# A nanobody against a Uma2 family endonuclease

Our target was a Uma2 family endonuclease from Armatimonas sp., possibly just one domain of it: MTRTLSGVKFETFLDLSLHNETGMRLAFDRGCLEIEMSPLPTHESPNRCIELMVDWIAEVRGFEVRSLGSTTFHREAPEQGAEPDSCFYIQSVSQLPVDLAEFDQQKHIPDLVVEVDITSPSIDKDSFYARIGVPEIWRYQKSSVTILVLEAGRYVSAGSRAISGMDAHILTRLLAQGQKQLRSHWREAVRVWARGEK

The starting nanobody was this: QVQLQESGGGLVQAGDSLRLSCTTSGSTLSDYSMGWFRQAPGEEREFGASISWRGYTNYADSVKGRFTISRDNAKNTVYLQMNSLKAEDTAVYYCAATKAYGDPLAKFYDYWGQGTQVTVSS

The predicted pose of the binder on its target:
């Protein structure tokens, strides 16, 4: 469920973001605050399944990855912000500070953000992510995932640049298997795919 | 389409250094992750090093600490600095390009150069 408030101060958005322990997702654009309530569970969280798959792929292929979850990213002039469902550092993981107390949301831009959309949002988070230079978005909607890649300031549907060989059809299929199979069987299917086996 | 041309190969002595270059044309280097692969006679093509389109590097264990990959997007050129060369480094070295992460698996690279021979004599 989505609620939108007008005339909200940016500082109020930042305060709500910092103290948000409820699973609400927040976005802000020039006085407009959007609050998306967590849906009732109808299946295992797509975001959790995506995080597991990314970890398993990284393990099999031998690259590092870090997820910083629903970290809030924000900018001024104009005042905008968003909390993705997840953010991943893959290619850029070595640039993260060892001590996350030194994390800087203006400097440390994720390689990939995940958005699980339940309703039609009124705030264009894609324009904000493009502004801060997020190279890739995975958007889960209606049981499928779209992969969006930043090209010349705009997002276009494409194969993943973050995970070699991944595309929207493969990602959607693997994610659907996670909803229907024993965890160990699903994990092996993801690992088989990651090794370059059919 | 991007075209890749390697240069800088040759015959050197064990312990020497050599710098390979790979120049791109037909497209902007900044759009690509780049890799160096090598192939000795009768062997499969082996990953050496990669540098992502965002500038992050990866190395095979066999070359870590001896080889350094770098890129100069303004010159559309990727470099492989090879130090402390060993006889085992003798191979044809290939430059490769992909728009994705510079994965160590050759199958994920779409464009390939012709290769440059490196021979390390003892």
């Amino acid at each position: 469920m989505t609620r939108t408030l007008s005339g909200v101060k940016f500082e109020t958005f930042l305060d709500l973001s910092l103290h948000n322990e409820t699973g609400m997702r927040l976005a802000f654009d020039r006085g407009c605050l959007e609050i998306e309530m967590s849906p009732l569970p109808t299946h295992e969280s797509p975001n959790r399944c995506i995080e597991l798959m990314v970890d398993w792929i990284a393990e099999v292929r031998g690259f590092e990855v870090r997820s910083l979850g629903s970290t809030t990213f924000h900018r001024e002039a104009p005042e905008q912000g968003a909390e993705p469902d997840s953010c991943f550092y893959i290619q850029s993981v070595s640039q993260l500070p060892v001590d996350l107390a030194e994390f800087d949301q203006q400097k440390h831009i994720p390689d990939l953000v995940v958005e699980v959309d339940i309703t039609s949002p009124s705030i264009d988070k894609d324009s904000f992510y493009a502004r801060i230079g997020v190279p890739e978005i995975w958007r889960y909607q209606k049981s499928s995932v779209t992969i969006l890649v930043l090209e010349a300031g705009r997002y276009v549907s494409a194969g993943s640049r973050a995970i070699s060989g991944m595309d929207a059809h493969i990602l959607t299929r693997l994610l659907a298997q996670g909803q229907k199979q024993l965890r160990s069987h699903w994990r092996e299917a993801v690992r088989v795919w990651a090794r370059g086996e059919k | 389409q991007v075209q890749l041309q390697e240069s800088g190969g040759g015959l050197v002595q064990a312990g020497d250094s050599l710098r390979l270059s790979c120049t791109t044309s037909g497209s902007t280097l900044s759009d690509y992750s780049m890799g160096w692969f090598r192939q000795a006679p009768g062997e499969e093509r082996e990953f050496g090093a990669s540098i992502s389109w965002r500038g992050y590097t990866n190395y095979a264990d066999s070359v870590k600490g001896r080889f350094t990959i770098s890129r100069d997007n303004a010159k559309n050129t990727v470099y492989l600095q090879m130090n402390s060369l060993k006889a085992e480094d003798t191979a044809v070295y290939y430059c490769a390009a992909t728009k994705a992460y510079g994965d160590p698996l050759a199958k994920f690279y779409d464009y390939w150069g012709q290769g440059t021979q490196v021979t390390v004599s003892s």

We numbered both chains sequentially, without an antibody numbering scheme. Every structure and every verdict on binding came from computation, and none from experiment.

The site was made largely of loops. The nanobody's CDR2 lay against target residues Q91 to Q95, D111 and P135. Its CDR3 reached the target's R61, F63 and the stretch from R161 to G165, while D31 in CDR1 made a backbone hydrogen bond to target R161. Each mutant was built on the current lead, initially the starting nanobody, and compared with it.

## CDR2 and the surface around target Q91

We began with R54Y/Y56S/F108L. In CDR2, R54 formed a salt bridge with target D111 and leaned on P135, while Y56 lay against Q91, S92 and Q95. In CDR3, F108 covered target R61, S164 and G165. This mutant was predicted to weaken binding sharply, and it had no reliable docked structure. Losing a charge pair and two aromatic contacts could explain that, though we could not apportion the blame.

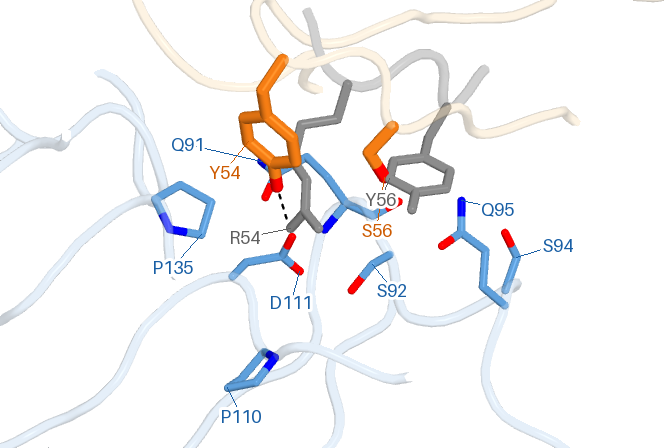
R54Y and Y56S near target Q91, Q95, D111 and P135, with old side chains gray, new ones orange and target residues blue. Each close-up shows one of several predicted models, with close polar atoms joined by dashes; the description keeps to bonds found in a majority of the models.

Next came W53E, replacing a CDR2 tryptophan that rested on target P135 and R161. Binding was predicted to weaken greatly, with no dependable placement of the nanobody. Glutamate might seem a natural partner for arginine, but this spot probably needed a broad ring to cover the proline and the arginine's flank.

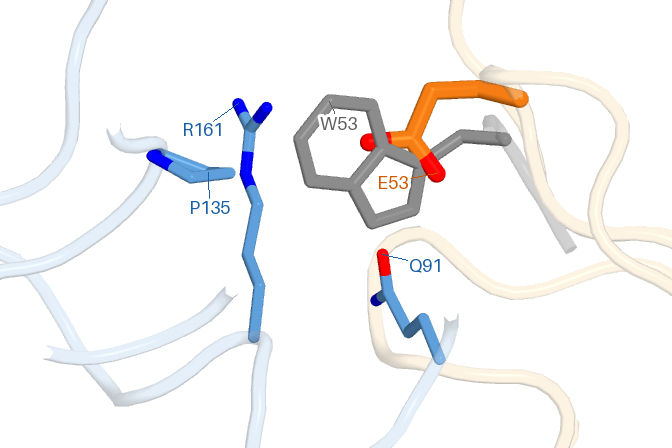
W53E beside target Q91, P135 and R161.

Y56H/Y101L changed a tyrosine in each of CDR2 and CDR3. Y56 touched target Q91, S92 and Q95; Y101 touched F63 and Q91 and used its backbone to bond with R161 and S164. The pair was predicted to strengthen binding and became the current lead.

H56 now met target E64, V93 and S94 and formed a backbone-to-backbone hydrogen bond with Q91. L101 kept F63, Q91 and the R161 bond, adding I90 but dropping the S164 bond. Nearby, the nanobody's S52 bonded to target Q91's backbone, and R54 settled against Q91 and S92. The smaller side chains may have allowed closer seating, although neither could be credited alone.

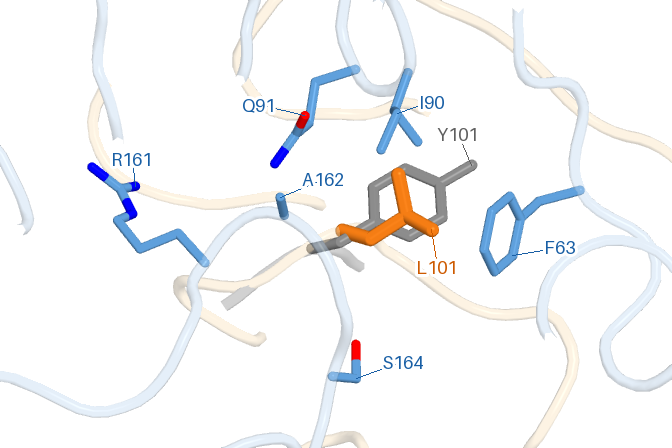
Y101L among target F63, I90, Q91, R161 and S164.

G55M put a long side chain on a CDR2 glycine that only grazed target Q91 and S94. The prediction was for much weaker binding. Methionine found no lasting partner, and although H56 picked up target S92 and Q95, the recent gains at S52 and R54 disappeared. Glycine probably permitted a loop shape that positioned its neighbours.

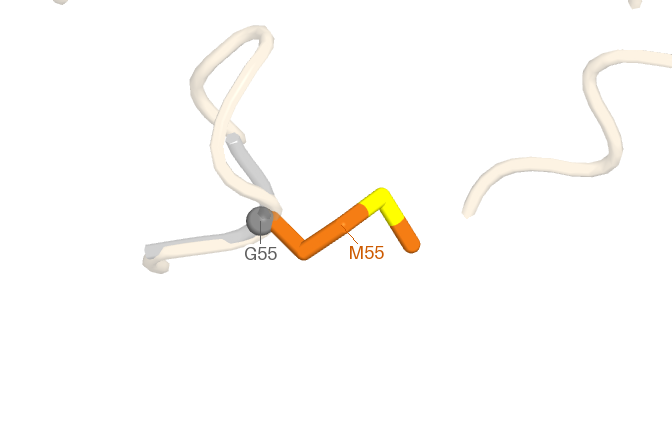
G55M with the earlier binder overlaid on the new pose, and no target residue near enough to draw.

Then we had R54Y by itself. By now the arginine touched target Q91, S92 and P135, paired with D111, and hydrogen-bonded to Q95 and the backbone of I109. This substitution was predicted to weaken binding severely, leaving the pose uncertain. A neutral ring presumably could not replace a long, charged side chain with several hydrogen-bond donors.

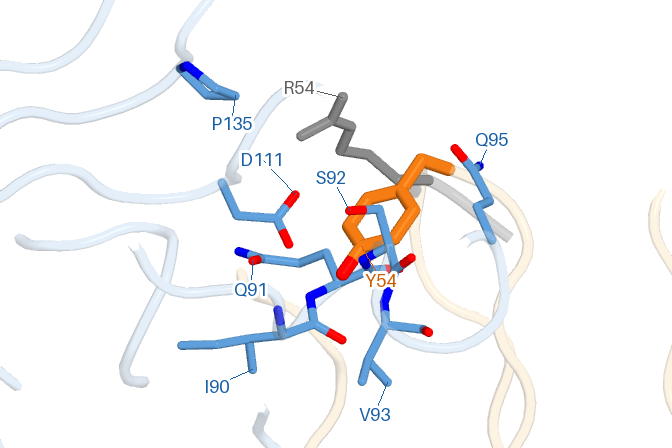
R54Y overlaid on the earlier pose, near target Q91, S92, D111 and P135.

## CDR3 along target R61 and F63

L101D/F108V altered the leucine nestled against target F63, I90 and Q91, and the phenylalanine over R61, S164 and G165. Predicted binding weakened dramatically, and no trustworthy complex emerged. Aspartate would bring charge to a largely hydrophobic patch, and valine would cover less surface, so either could have contributed.

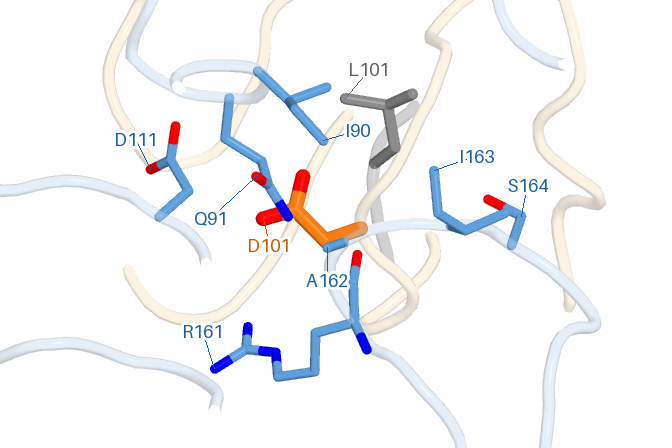
L101D overlaid on the earlier pose, near target I90, Q91, R161 and S164.

In G102T/P104L, the glycine had only brushed target S164, while the proline sat against R61 and G62. Together, the substitutions were predicted to weaken binding substantially, with no convincing pose. Glycine allows unusual backbone angles and proline restricts them, so replacing both may have reshaped CDR3.

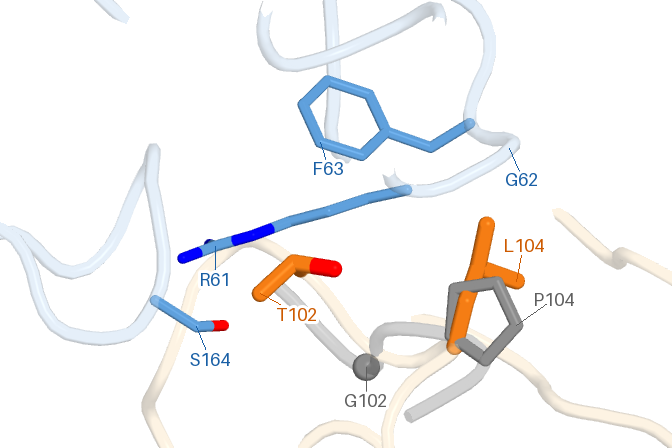
G102T and P104L overlaid on the earlier pose, beside target R61, G62, F63 and S164.

## The region between target Q91 and R161

S52T added a methyl group to a CDR2 serine that touched target Q91 and bonded to its backbone. This was predicted to strengthen binding, and it joined the current lead. Threonine kept both interactions, while the nanobody's N58 lost a bond to the backbone of target G62. Branching may have steadied the hydroxyl, but the contacts did not explain the gain.

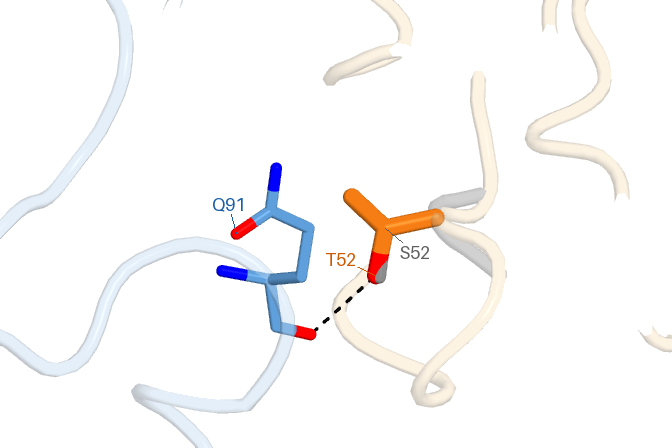
S52T next to target Q91.

W53Y/R54Y/A100H involved the tryptophan on target Q91, P135 and R161, the arginine paired with D111, and a CDR3 alanine against R161 and S164. We saw a large predicted weakening of binding and no secure pose. Since R54Y had already done that alone, we learned little about the other two substitutions.

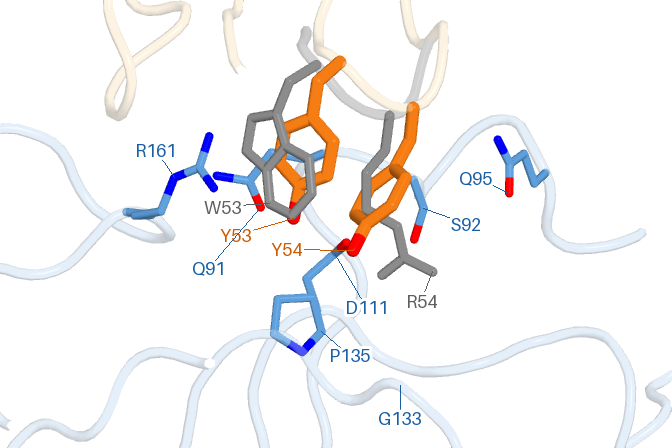
W53Y and R54Y overlaid on the earlier pose, near target Q91, D111, P135 and R161.

A100S/P104R/K107R lay entirely in CDR3. A100 contacted target R161 and S164, P104 by now just skimmed R61 and G62, and K107 hardly reached R195 and G196. The combination was predicted to strengthen binding, so we carried all three forward.

S100 kept the alanine's contacts and added a hydrogen bond to target S164, as did the backbone of G102. R107 bonded to the backbones of target A194 and R195, despite lying near the like-charged R61. L105 came against that R61, while R104 stayed peripheral. The new bonds plausibly outweighed the loss of D103's bond to target S164 and H56's contact with E64, but no substitution was tested separately.

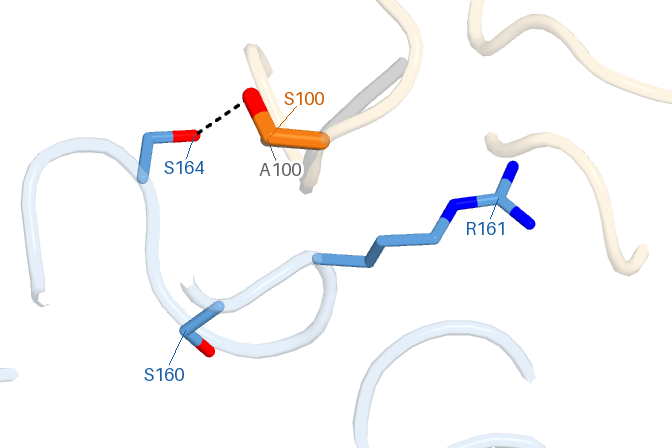
A100S beside target S160, R161 and S164.

W53S/L101Y changed the tryptophan spanning target Q91, P135 and R161 and the leucine against F63, I90 and Q91. Binding was predicted to weaken markedly, and the nanobody could not be placed with confidence. Tyrosine at 101 had been compatible with docking at the start, which made the lost tryptophan ring a likely cause, though an unproven one.

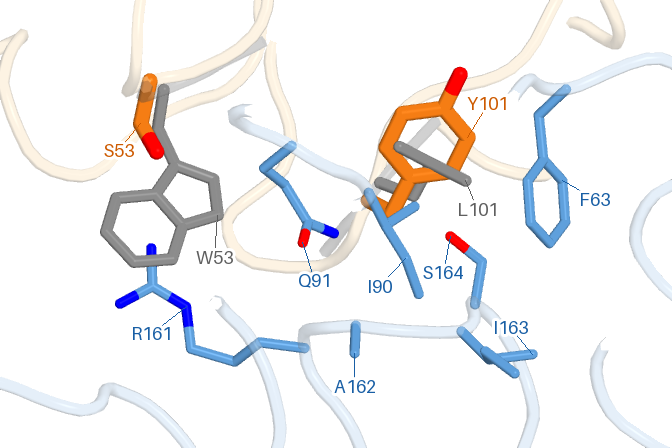
W53S and L101Y overlaid on the earlier pose, with target F63, I90, Q91 and R161.

## Hydrogen bonds across CDR2 and CDR3

Consider H56Y/L101P/F108M. H56 touched target V93 and bonded to Q91 and S94, L101's backbone bonded to R161 and S164, and F108 lay on R61 and S164. This mutant was predicted to weaken binding considerably.

Y56 shifted to target S92 and Q95 without the histidine's bonds, and M108 scarcely reached R61. P101 kept the leucine's packing partners but neither backbone bond, consistent with proline's missing amide hydrogen. R54 also lost its hold on target S92 and Q95, and K99 its bond to R161. Hydrophobic contact alone was apparently insufficient.

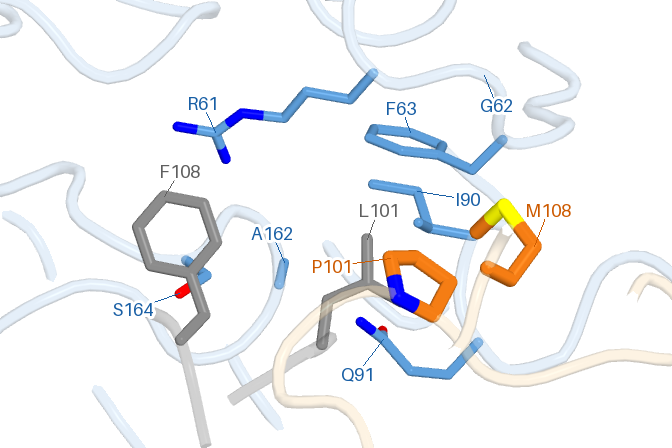
L101P and F108M near target R61, F63, I90, Q91 and S164.

H56Y/L101Y/R107K restored three starting residues. It replaced the histidine bonded to target Q91 and S94, the leucine on F63 and I90, and the arginine bonded to A194 and R195. A steep weakening of binding was predicted, with no reliable pose. This fitted with the value of the earlier gains, though it did not explain why residues that had docked in the starting nanobody no longer did.

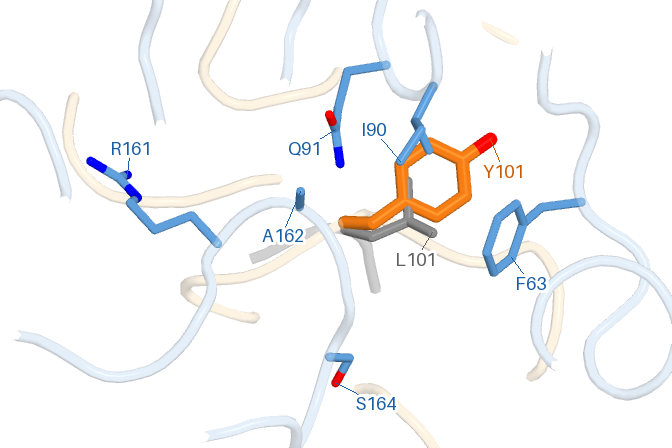
L101Y among target F63, I90, Q91, R161 and S164.

R54H/L101T/F108L changed the residues meeting target D111, the F63 and I90 patch, and R61, respectively. These substitutions were predicted to weaken binding heavily, and the docking was unresolved. Histidine is shorter than arginine and mostly neutral, so it probably could not sustain the salt bridge; the two smaller CDR3 side chains may have added to the loss.

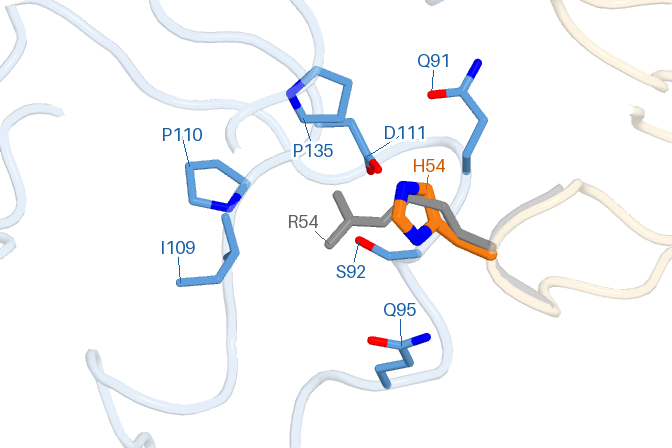
R54H overlaid on the earlier pose, near target I109, P110, D111 and P135.

In H56D/D103T/R107P, the histidine had bonded to target Q91 and S94, the aspartate had only light contact with G62 and F63, and the arginine had reached the backbones of A194 and R195. Far weaker binding was predicted, without a credible pose. Proline could not supply arginine's hydrogen bonds and aspartate lacked histidine's ring, but the individual effects stayed unknown.

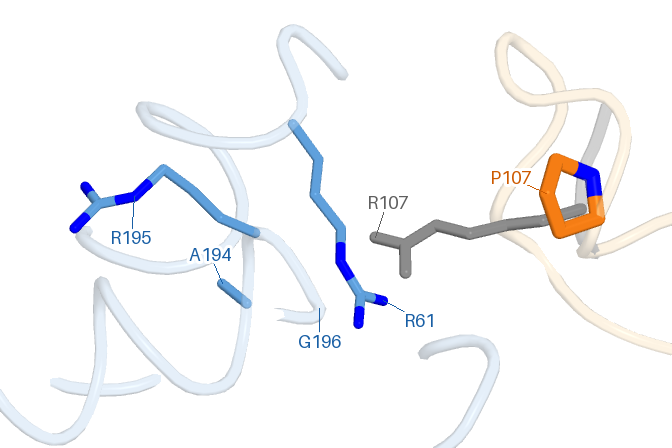
R107P overlaid on the earlier pose, beside target R61, A194, R195 and G196.

## The interface as a whole

The best design carried S52T/Y56H/A100S/Y101L/P104R/K107R. It had a confidently modelled interface and was predicted to bind far more strongly than the starting nanobody.

Its sequence was: QVQLQESGGGLVQAGDSLRLSCTTSGSTLSDYSMGWFRQAPGEEREFGASITWRGHTNYADSVKGRFTISRDNAKNTVYLQMNSLKAEDTAVYYCAATKSLGDRLARFYDYWGQGTQVTVSS

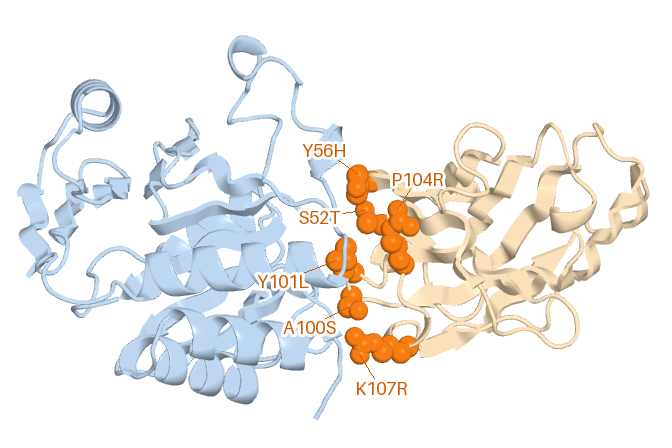
The whole final complex, with the target pale blue, the nanobody pale orange and side chains that differ from the start as orange spheres.

So what did this target want? The clearest predictions came from single substitutions in CDR2. They favored tryptophan at 53 over target P135 and R161, arginine at 54 for D111 and nearby backbone, glycine at 55, and threonine at 52 against Q91.

With less certainty, because they changed in groups, the predictions favored histidine at 56 by target Q91 and S94, a small hydroxyl at 100 for S164, and arginine at 107 for the backbones of A194 and R195. At 101 they favored leucine against target F63 and I90, with its backbone free to bond to R161. Keeping G102 and the ring of F108 also seemed prudent.

The predictions argued against trading W53's ring for an acid, removing R54's charge or adding bulk at 55, and more tentatively against charge or proline at 101.